# Tuning a minibinder against a YwqK family antitoxin

The starting design is a 71-residue minibinder that lays two helices across the strands of a Flavobacterium YwqK family antitoxin, from a toxin-antitoxin system.

Target sequence, possibly a single domain: MKKLALFFFLLLSALMIGKNRYTVSTDTIWYDCDYKVTTKENAAIYKIRPYIIKDRYIHVYYNKFTHKNSLISYSLDLYDSKLEGKRTYYYDNGNVNYVVHYKNNVKEGPYIEYYDDAKIYQQGEFRQDKKEGAFIFKKKDGSVFGKEYWTNGVKTSKPTKVKPLTNKSIANR

Starting design: DDDDDDDDSDERRKLKRMRRRILQIIMYLAMLIQAIGDSDDEEDDEDIAELMKDLMKRIKAFRKVSRKLEE

Here is the predicted structure of the unmutated complex.
């Protein structure tokens, strides 16, 4: 899937040799690092006009200097204020930082957070803006180092650290 | 292409503007597909397919306008 999309993008870029790839300025909105609208000169982030797919708007925010993804969001409105669906935040290196899901503008569904090398750091679930169920914490090697348990936004147990175990062998006998 | 304005009829200038706008939309759709596809997340597959469908429709429109300009 992504290799095909990259191929299409590269092909279309070659057809546009000699055009300024950032000349669609009337559709560009400039943002500071807090995602507040600002001037092009003061911006750290930009977005091109959101695109409608079915009944939702897709918003892709880019780092002004690297042109890598900064945020991808879905909304029911033009202004990214009535969230509906997946919302993906990125590290400056372009790797996913975390993914959160919305329904009717509240957190609802899976939550996944990553280290900056794309390994999973934690994952869990939200229901009506509240944590629900297990939140599992992982080291970069994938081993679990902690768990939290939540019911309706209330932590029901302290995180349990997984004790490594188990070779008590020490002396060669 | 854009340098030929003084010799063009009004209809031909409108077609050139339409072709340019369609091409801008094609480029934007390609950027969206790449941005969403970078994560390789199966949740995105239906949205990517819908964007690809829209992209194909816009490419077809670009070719239609281009044929009219070659006449």
């Amino acid at each position: 899937m992504k290799k095909l999309a990259l191929f299409f993008f590269l092909l279309l870029s070659a057809l546009m040799i000699g055009k300024n790839r950032y000349t669609v300025s009337t559709d560009t909105i400039w943002y500071d690092c807090d995602y507040k609208v600002t001037t092009k000169e003061n911006a750290a982030i930009y977005k091109i006009r959101p695109y409608i797919i079915k009944d939702r708007y897709i918003h892709v925010y880019y780092n002004k200097f690297t042109h890598k993804n900064s945020l991808i969001s879905y909304s029911l409105d033009l202004y990214d204020s009535k969230l509906e669906g997946k919302r993906t935040y990125y590290y400056d290196n372009g790797n996913v930082n975390y993914v959160v899901h919305y329904k009717n503008n509240v957190k609802e569904g899976p939550y996944i957070e990553y280290y900056d090398d794309a390994k999973i750091y934690q994952q869990g679930e939200f229901r009506q803006d509240k944590k629900e169920g297990a939140f599992i914490f992982k080291k970069k090697d994938g081993s679990v180092f902690g768990k939290e348990y939540w019911t309706n936004g209330v932590k029901t147990s302290k995180p349990t650290k997984v004790k490594p175990l188990t070779n008590k062998s020490i002396a060669n006998r | 292409d854009d340098d030929d304005d003084d010799d063009d009829s009004d209809e031909r200038r409108k077609l050139k503007r339409m072709r340019r706008r369609i091409l801008q939309i094609i480029m934007y759709l390609a950027m969206l597909i790449q941005a969403i596809g970078d994560s390789d997340d199966e949740e995105d597959d239906e949205d990517i397919a819908e964007l690809m469908k829209d992209l194909m429709k816009r490419i077809k429109a670009f070719r239609k306008v281009s044929r009219k300009l070659e006449e």

Binder helix 1 rests on target I48, Y51, I58, V60 and Y62, while helix 2 sets L51 against target Y51, I53 and I58. Acidic binder residues pair with target K54, R56 and K86. All structures and effects on binding here are computed, not measured.

## 1. L29I/D44H

Binder L29 lies against target Y51, and binder D44 forms a salt bridge with target K86. How does L29I/D44H compare with the start?

Prediction: The mutant underperforms in silico, so the starting design stays. It cannot be placed reliably on the target. Losing the charge pair is a plausible cost, but either edit could be responsible.

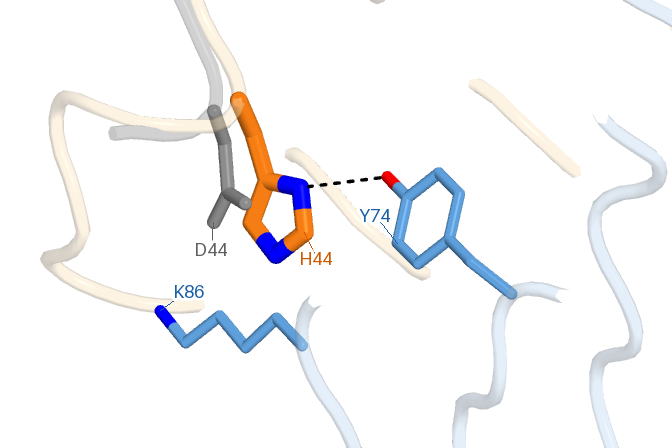
D44H near target Y74 and K86, with the old side chain gray, the new one orange and target residues blue. The close-ups each come from a single predicted structure, whose polar contacts are dashed; the text goes by what most predictions agree on, which may be fewer bonds.

## 2. Y28R/D38E

In helix 1, Y28 touches target I48, R49 and Y51 and hydrogen-bonds to the backbone of the first two. Binder D38 has no lasting contact. What does Y28R/D38E do?

Prediction: Predicted affinity is higher, and both edits carry forward. R28 lies against target R49 despite their like charges, and E38 grazes target N69. The binder shifts, bringing its M56 onto target F8. These contacts do not clearly explain the gain.

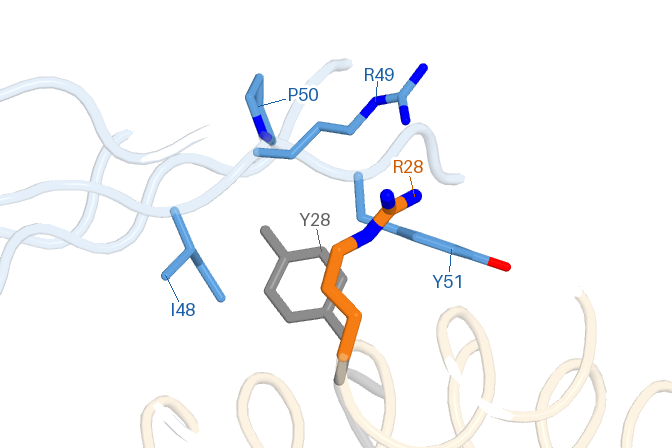
Y28R beside target I48, R49, P50 and Y51.

## 3. E43D/L55A

In helix 2, E43 rests on target H101 and hydrogen-bonds to it, while L55 touches target F8. What follows when E43D/L55A shortens both?

Prediction: The pair is expected to reduce affinity and is dropped. Neither new residue holds a contact, and the repositioned binder loses D47's packing against target Y74. Either shorter side chain may fail to reach its partner.

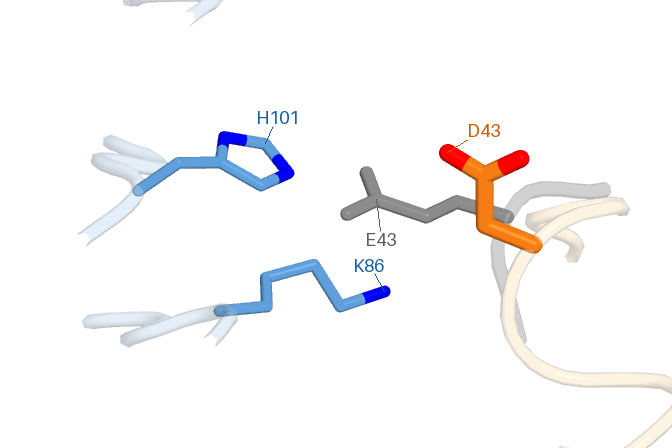
E43D with target K86 and H101.

## 4. I25W/D41Y

Helix 1 residue I25 brushes target Y51, and D41 in the binder's loop pairs with target K86. How does I25W/D41Y fare?

Prediction: It comes out behind in the prediction and is set aside. W25 meets target R49 and Y51, while Y41 touches target V96, I170, A171 and N172 and hydrogen-bonds to target Y114. The binder moves, taking M52 and M56 off target F8. The new contacts may not repay that loss and the missing salt bridge.

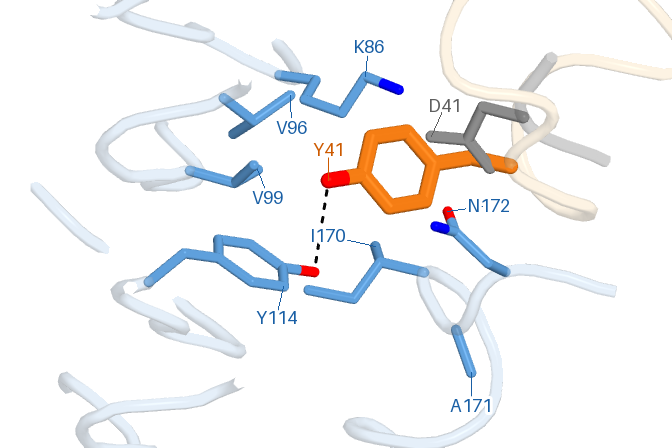
D41Y amid target K86, V96, Y114 and I170.

## 5. L32I

Helix 1 residue L32 now sits on target Y51 and I58. What happens when L32I moves the side chain's branch nearer the backbone?

Prediction: The edit is predicted to boost binding greatly and joins the best design so far. In a shifted pose, I32 reaches target I48 and V60 as well as Y51 and I58. Its shape probably fits this hydrophobic patch better, although binder D47 loses packing against target Y74.

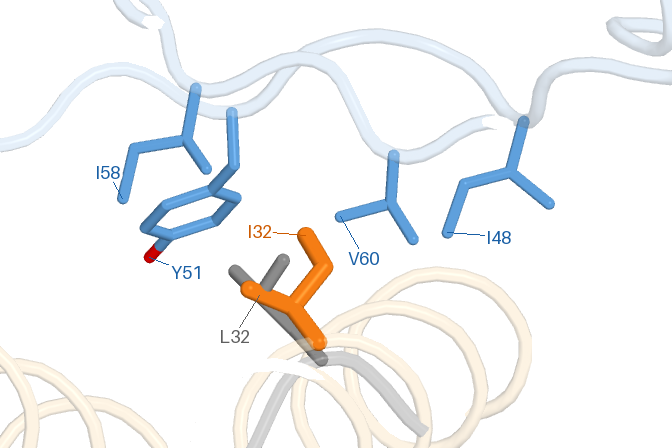
L32I among target I48, Y51, I58 and V60.

## 6. R28Y

Binder R28 lies against target R49, another positive residue. With I32 in place, what does restoring tyrosine through R28Y do?

Prediction: Predicted affinity is lower, so arginine stays. Y28 regains its backbone hydrogen bonds and covers target I48 through Y51, but binder I32 loses target I48 and binder M27 loses target L15. The ring may compete with I32 for the same surface.

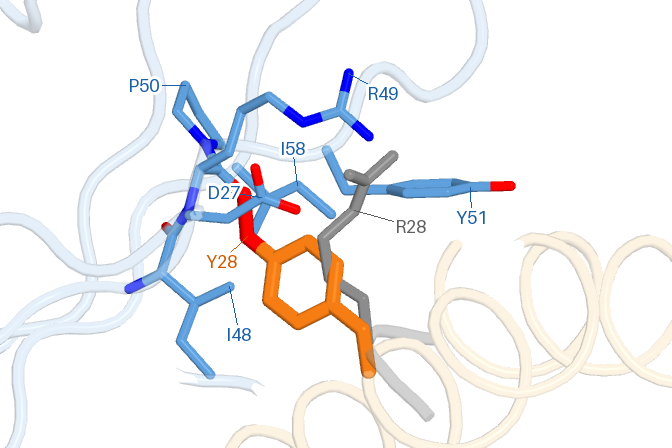
R28Y near target I48, R49, P50 and Y51.

## 7. M27L/L55A

Helix 1 residue M27 touches target L15, while binder L55 no longer has a stable partner. Does M27L/L55A change the outlook?

Prediction: Predicted affinity is about the same, and neither edit is kept. L27 meets target M16, A55 makes no lasting contact, and binder L51 slips off target I58. Neither original side chain seems essential here.

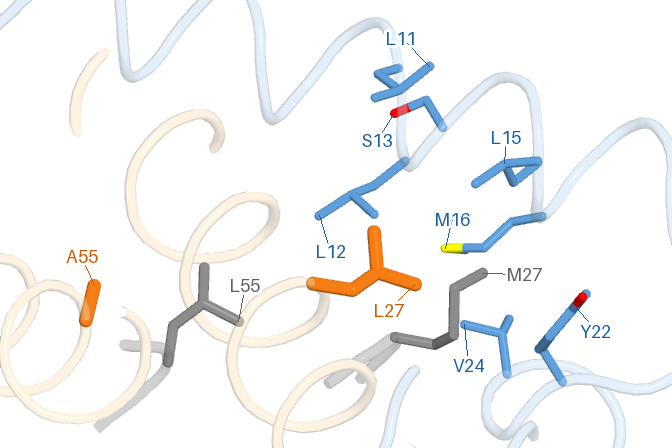
M27L/L55A with target residues including L12, L15 and M16.

## 8. L51E

Binder L51, in helix 2, nestles against target Y51, I53 and I58. What is the effect of L51E?

Prediction: It is expected to reduce affinity sharply and is rejected. No dependable bound arrangement emerges. The likely reason is that a carboxylate would have to shed water against a largely nonpolar surface, while leucine's packing is lost.

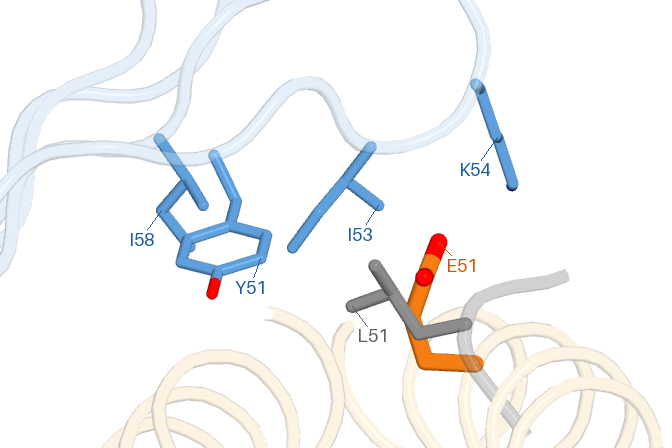
L51E beside target Y51, I53, K54 and I58.

## 9. R28F/I36V

In helix 1, R28 contacts target R49, and I36 contacts target I58 and I72. Where does R28F/I36V land?

Prediction: The mutant comes out far behind in the prediction and is discarded. F28 rests on target I48 and Y51, while V36 only skims target I58, I72 and Y74. As the pose shifts, binder I32 loses target I48, and binder E46 loses its salt bridge to target K54. Both ring competition and valine's shorter reach may contribute.

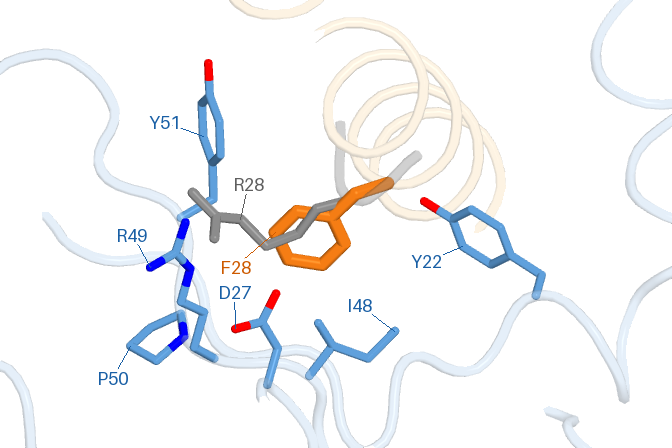
R28F near target I48, R49 and Y51.

## 10. Q24G

Helix 1 residue Q24 holds no consistent contact with the target. What comes of removing its side chain with Q24G?

Prediction: The mutant performs about equally in silico and is not adopted. G24 also lacks a partner, suggesting that this position contributes little to the interface.

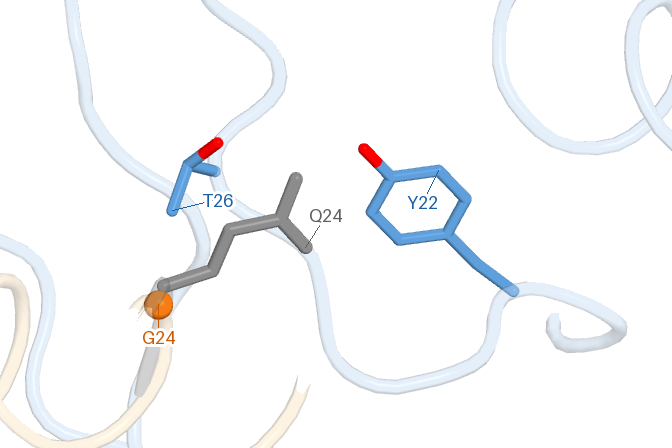
Q24G with target Y22 and T26.

## 11. I59F

Helix 2 residue I59 has no regular partner on the target. How does the larger side chain of I59F compare?

Prediction: Predicted binding is essentially unchanged, and I59 stays. The ring finds no partner either, probably because it lies outside the interface. Binder M27 leaves target L15 without apparent cost.

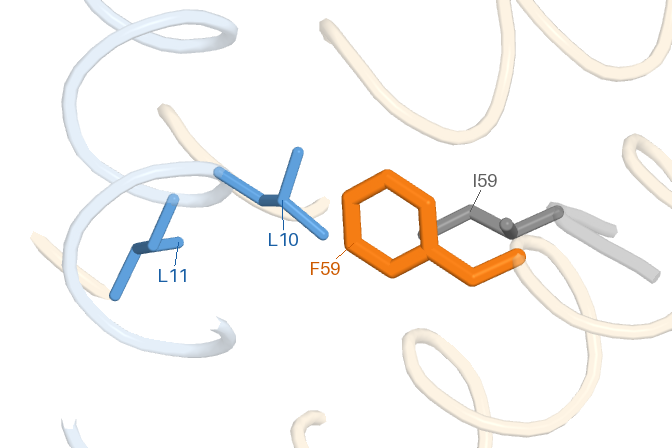
I59F with target L10 and L11.

## 12. E43K

Binder E43 leans on target H101 and shares a hydrogen bond with it. What does the charge reversal E43K do?

Prediction: It is predicted to diminish binding, so glutamate remains. K43 has no stable contact, and the shifted binder loses M27's contact with target L15 and L51's with target I58. Aspartate also lost the histidine contact in mutant 3, suggesting that both length and charge matter.

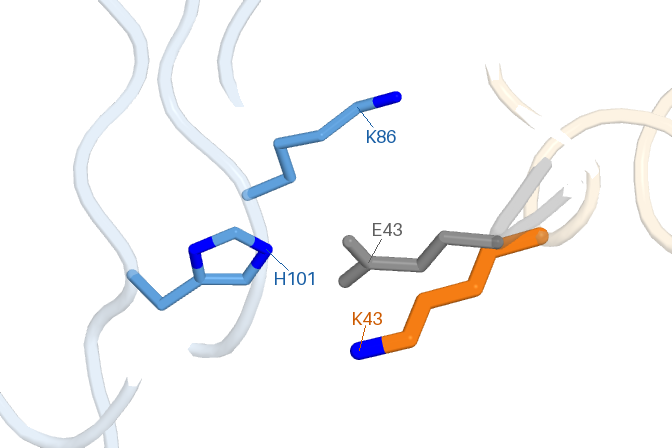
E43K near target K86 and H101.

## 13. Q34M/S39N

In helix 1, Q34 lies on target F8, and S39 grazes target V96. How does Q34M/S39N perform?

Prediction: It comes out roughly level in the prediction and is not kept. M34 has no lasting contact, while N39 touches and hydrogen-bonds to target Y90. The changes may cancel, or both may matter little.

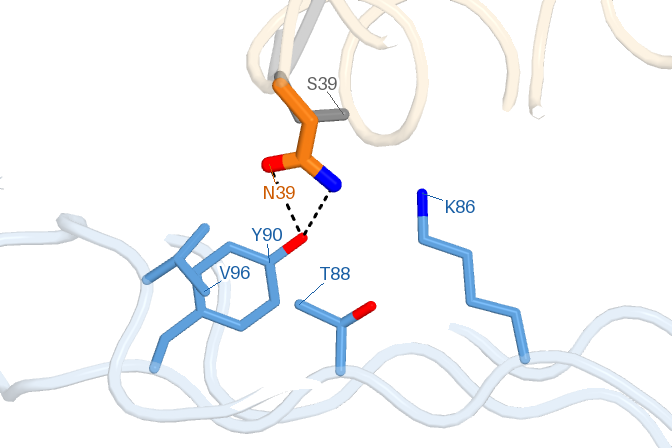
S39N among target K86, T88, Y90 and V96.

## 14. L55Y

Binder L55 lacks a persistent target contact in the best design so far. What difference does L55Y make?

Prediction: Expected affinity hardly moves, and leucine stays. Y55 meets target F9, L10 and S13, hydrogen-bonding to the last. In the altered pose, binder D45 pairs with target K2 and binder M27 leaves target L15. The contacts do not explain why there is no net gain.

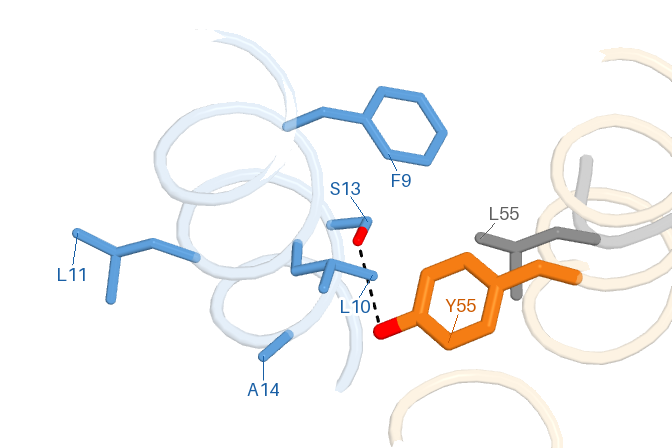
L55Y beside target F9, L10 and S13.

## 15. M27F

Binder M27 rests against target L15. What happens when M27F puts a ring there?

Prediction: Binding is predicted to stay much the same, so methionine remains. F27 only brushes target G18, which again suggests that the contact with target L15 is dispensable.

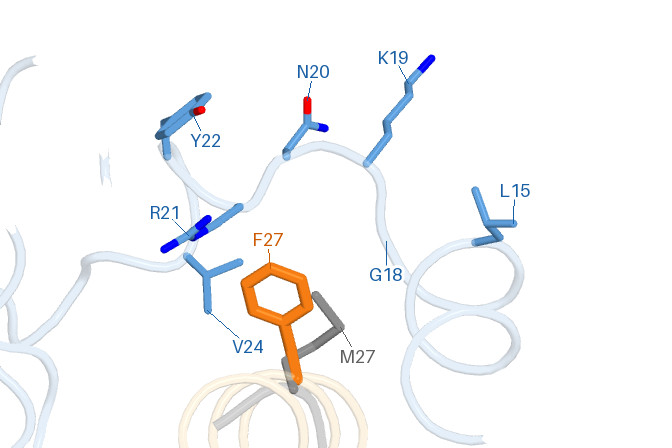
M27F near target L15, G18 and V24.

## 16. D47E

Helix 2 residue D47 touches target I53 and hydrogen-bonds to target Y74. What does the extra methylene of D47E change?

Prediction: The two designs are about even in silico, and D47 is retained. E47 lies against target I53 and Y74 and forms a salt bridge with target R56. This may simply trade one polar interaction for another of similar worth.

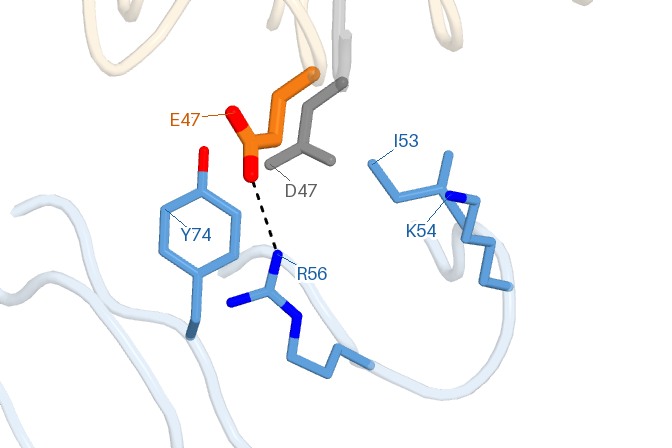
D47E with target I53, K54, R56 and Y74.

## 17. M27F/R28W

Binder M27 and R28 contact target L15 and R49, respectively. How does M27F/R28W compare with the best design so far?

Prediction: The mutant underperforms in silico and is dropped. F27 skims target V24, and W28 settles on target D27 and I48. Binder I32 loses target I48, and binder I36 loses target I72. Since M27F alone is neutral, tryptophan is the likelier cause, perhaps by crowding out I32.

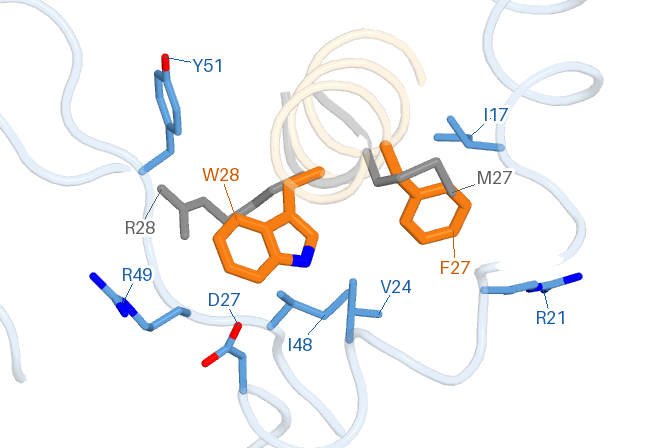
M27F/R28W near target V24, D27, I48 and R49.

## What this target wants

The best design overall carries Y28R/D38E from mutant 2 and L32I from mutant 5. Its predicted affinity is far higher than that of the start, and its interface is modelled with confidence.

Final design: DDDDDDDDSDERRKLKRMRRRILQIIMRLAMIIQAIGESDDEEDDEDIAELMKDLMKRIKAFRKVSRKLEE

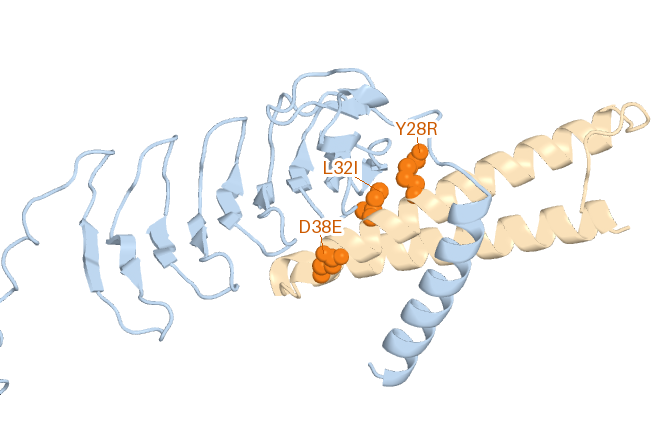
The final complex, with the target pale blue, the binder pale orange and side chains that differ from the start as orange spheres.

The predictions favor a close hydrophobic fit over target I48, Y51, I53, I58 and V60. Binder I32 and L51 have the clearest support, with L29, M31, A35 and I36 completing the patch. At binder position 28, arginine is preferred: every ring tried alongside I32 touches target I48 while I32 loses it.

Around this core, the modelled binder uses acidic side chains. E43 reaches target H101, D41 and D44 pair with target K86, and E46 pairs with target K54, though of these only E43 is tested alone. Either acid serves at binder position 47, and the edits tried at 24, 27, 55 and 59 offer no predicted gain.

The predictions argue against an acid at binder position 51, lysine at 43 and aromatic rings at 28. Less certainly, because the edits come in pairs, they discourage shortening I36 or E43 and replacing the acids that face target K86.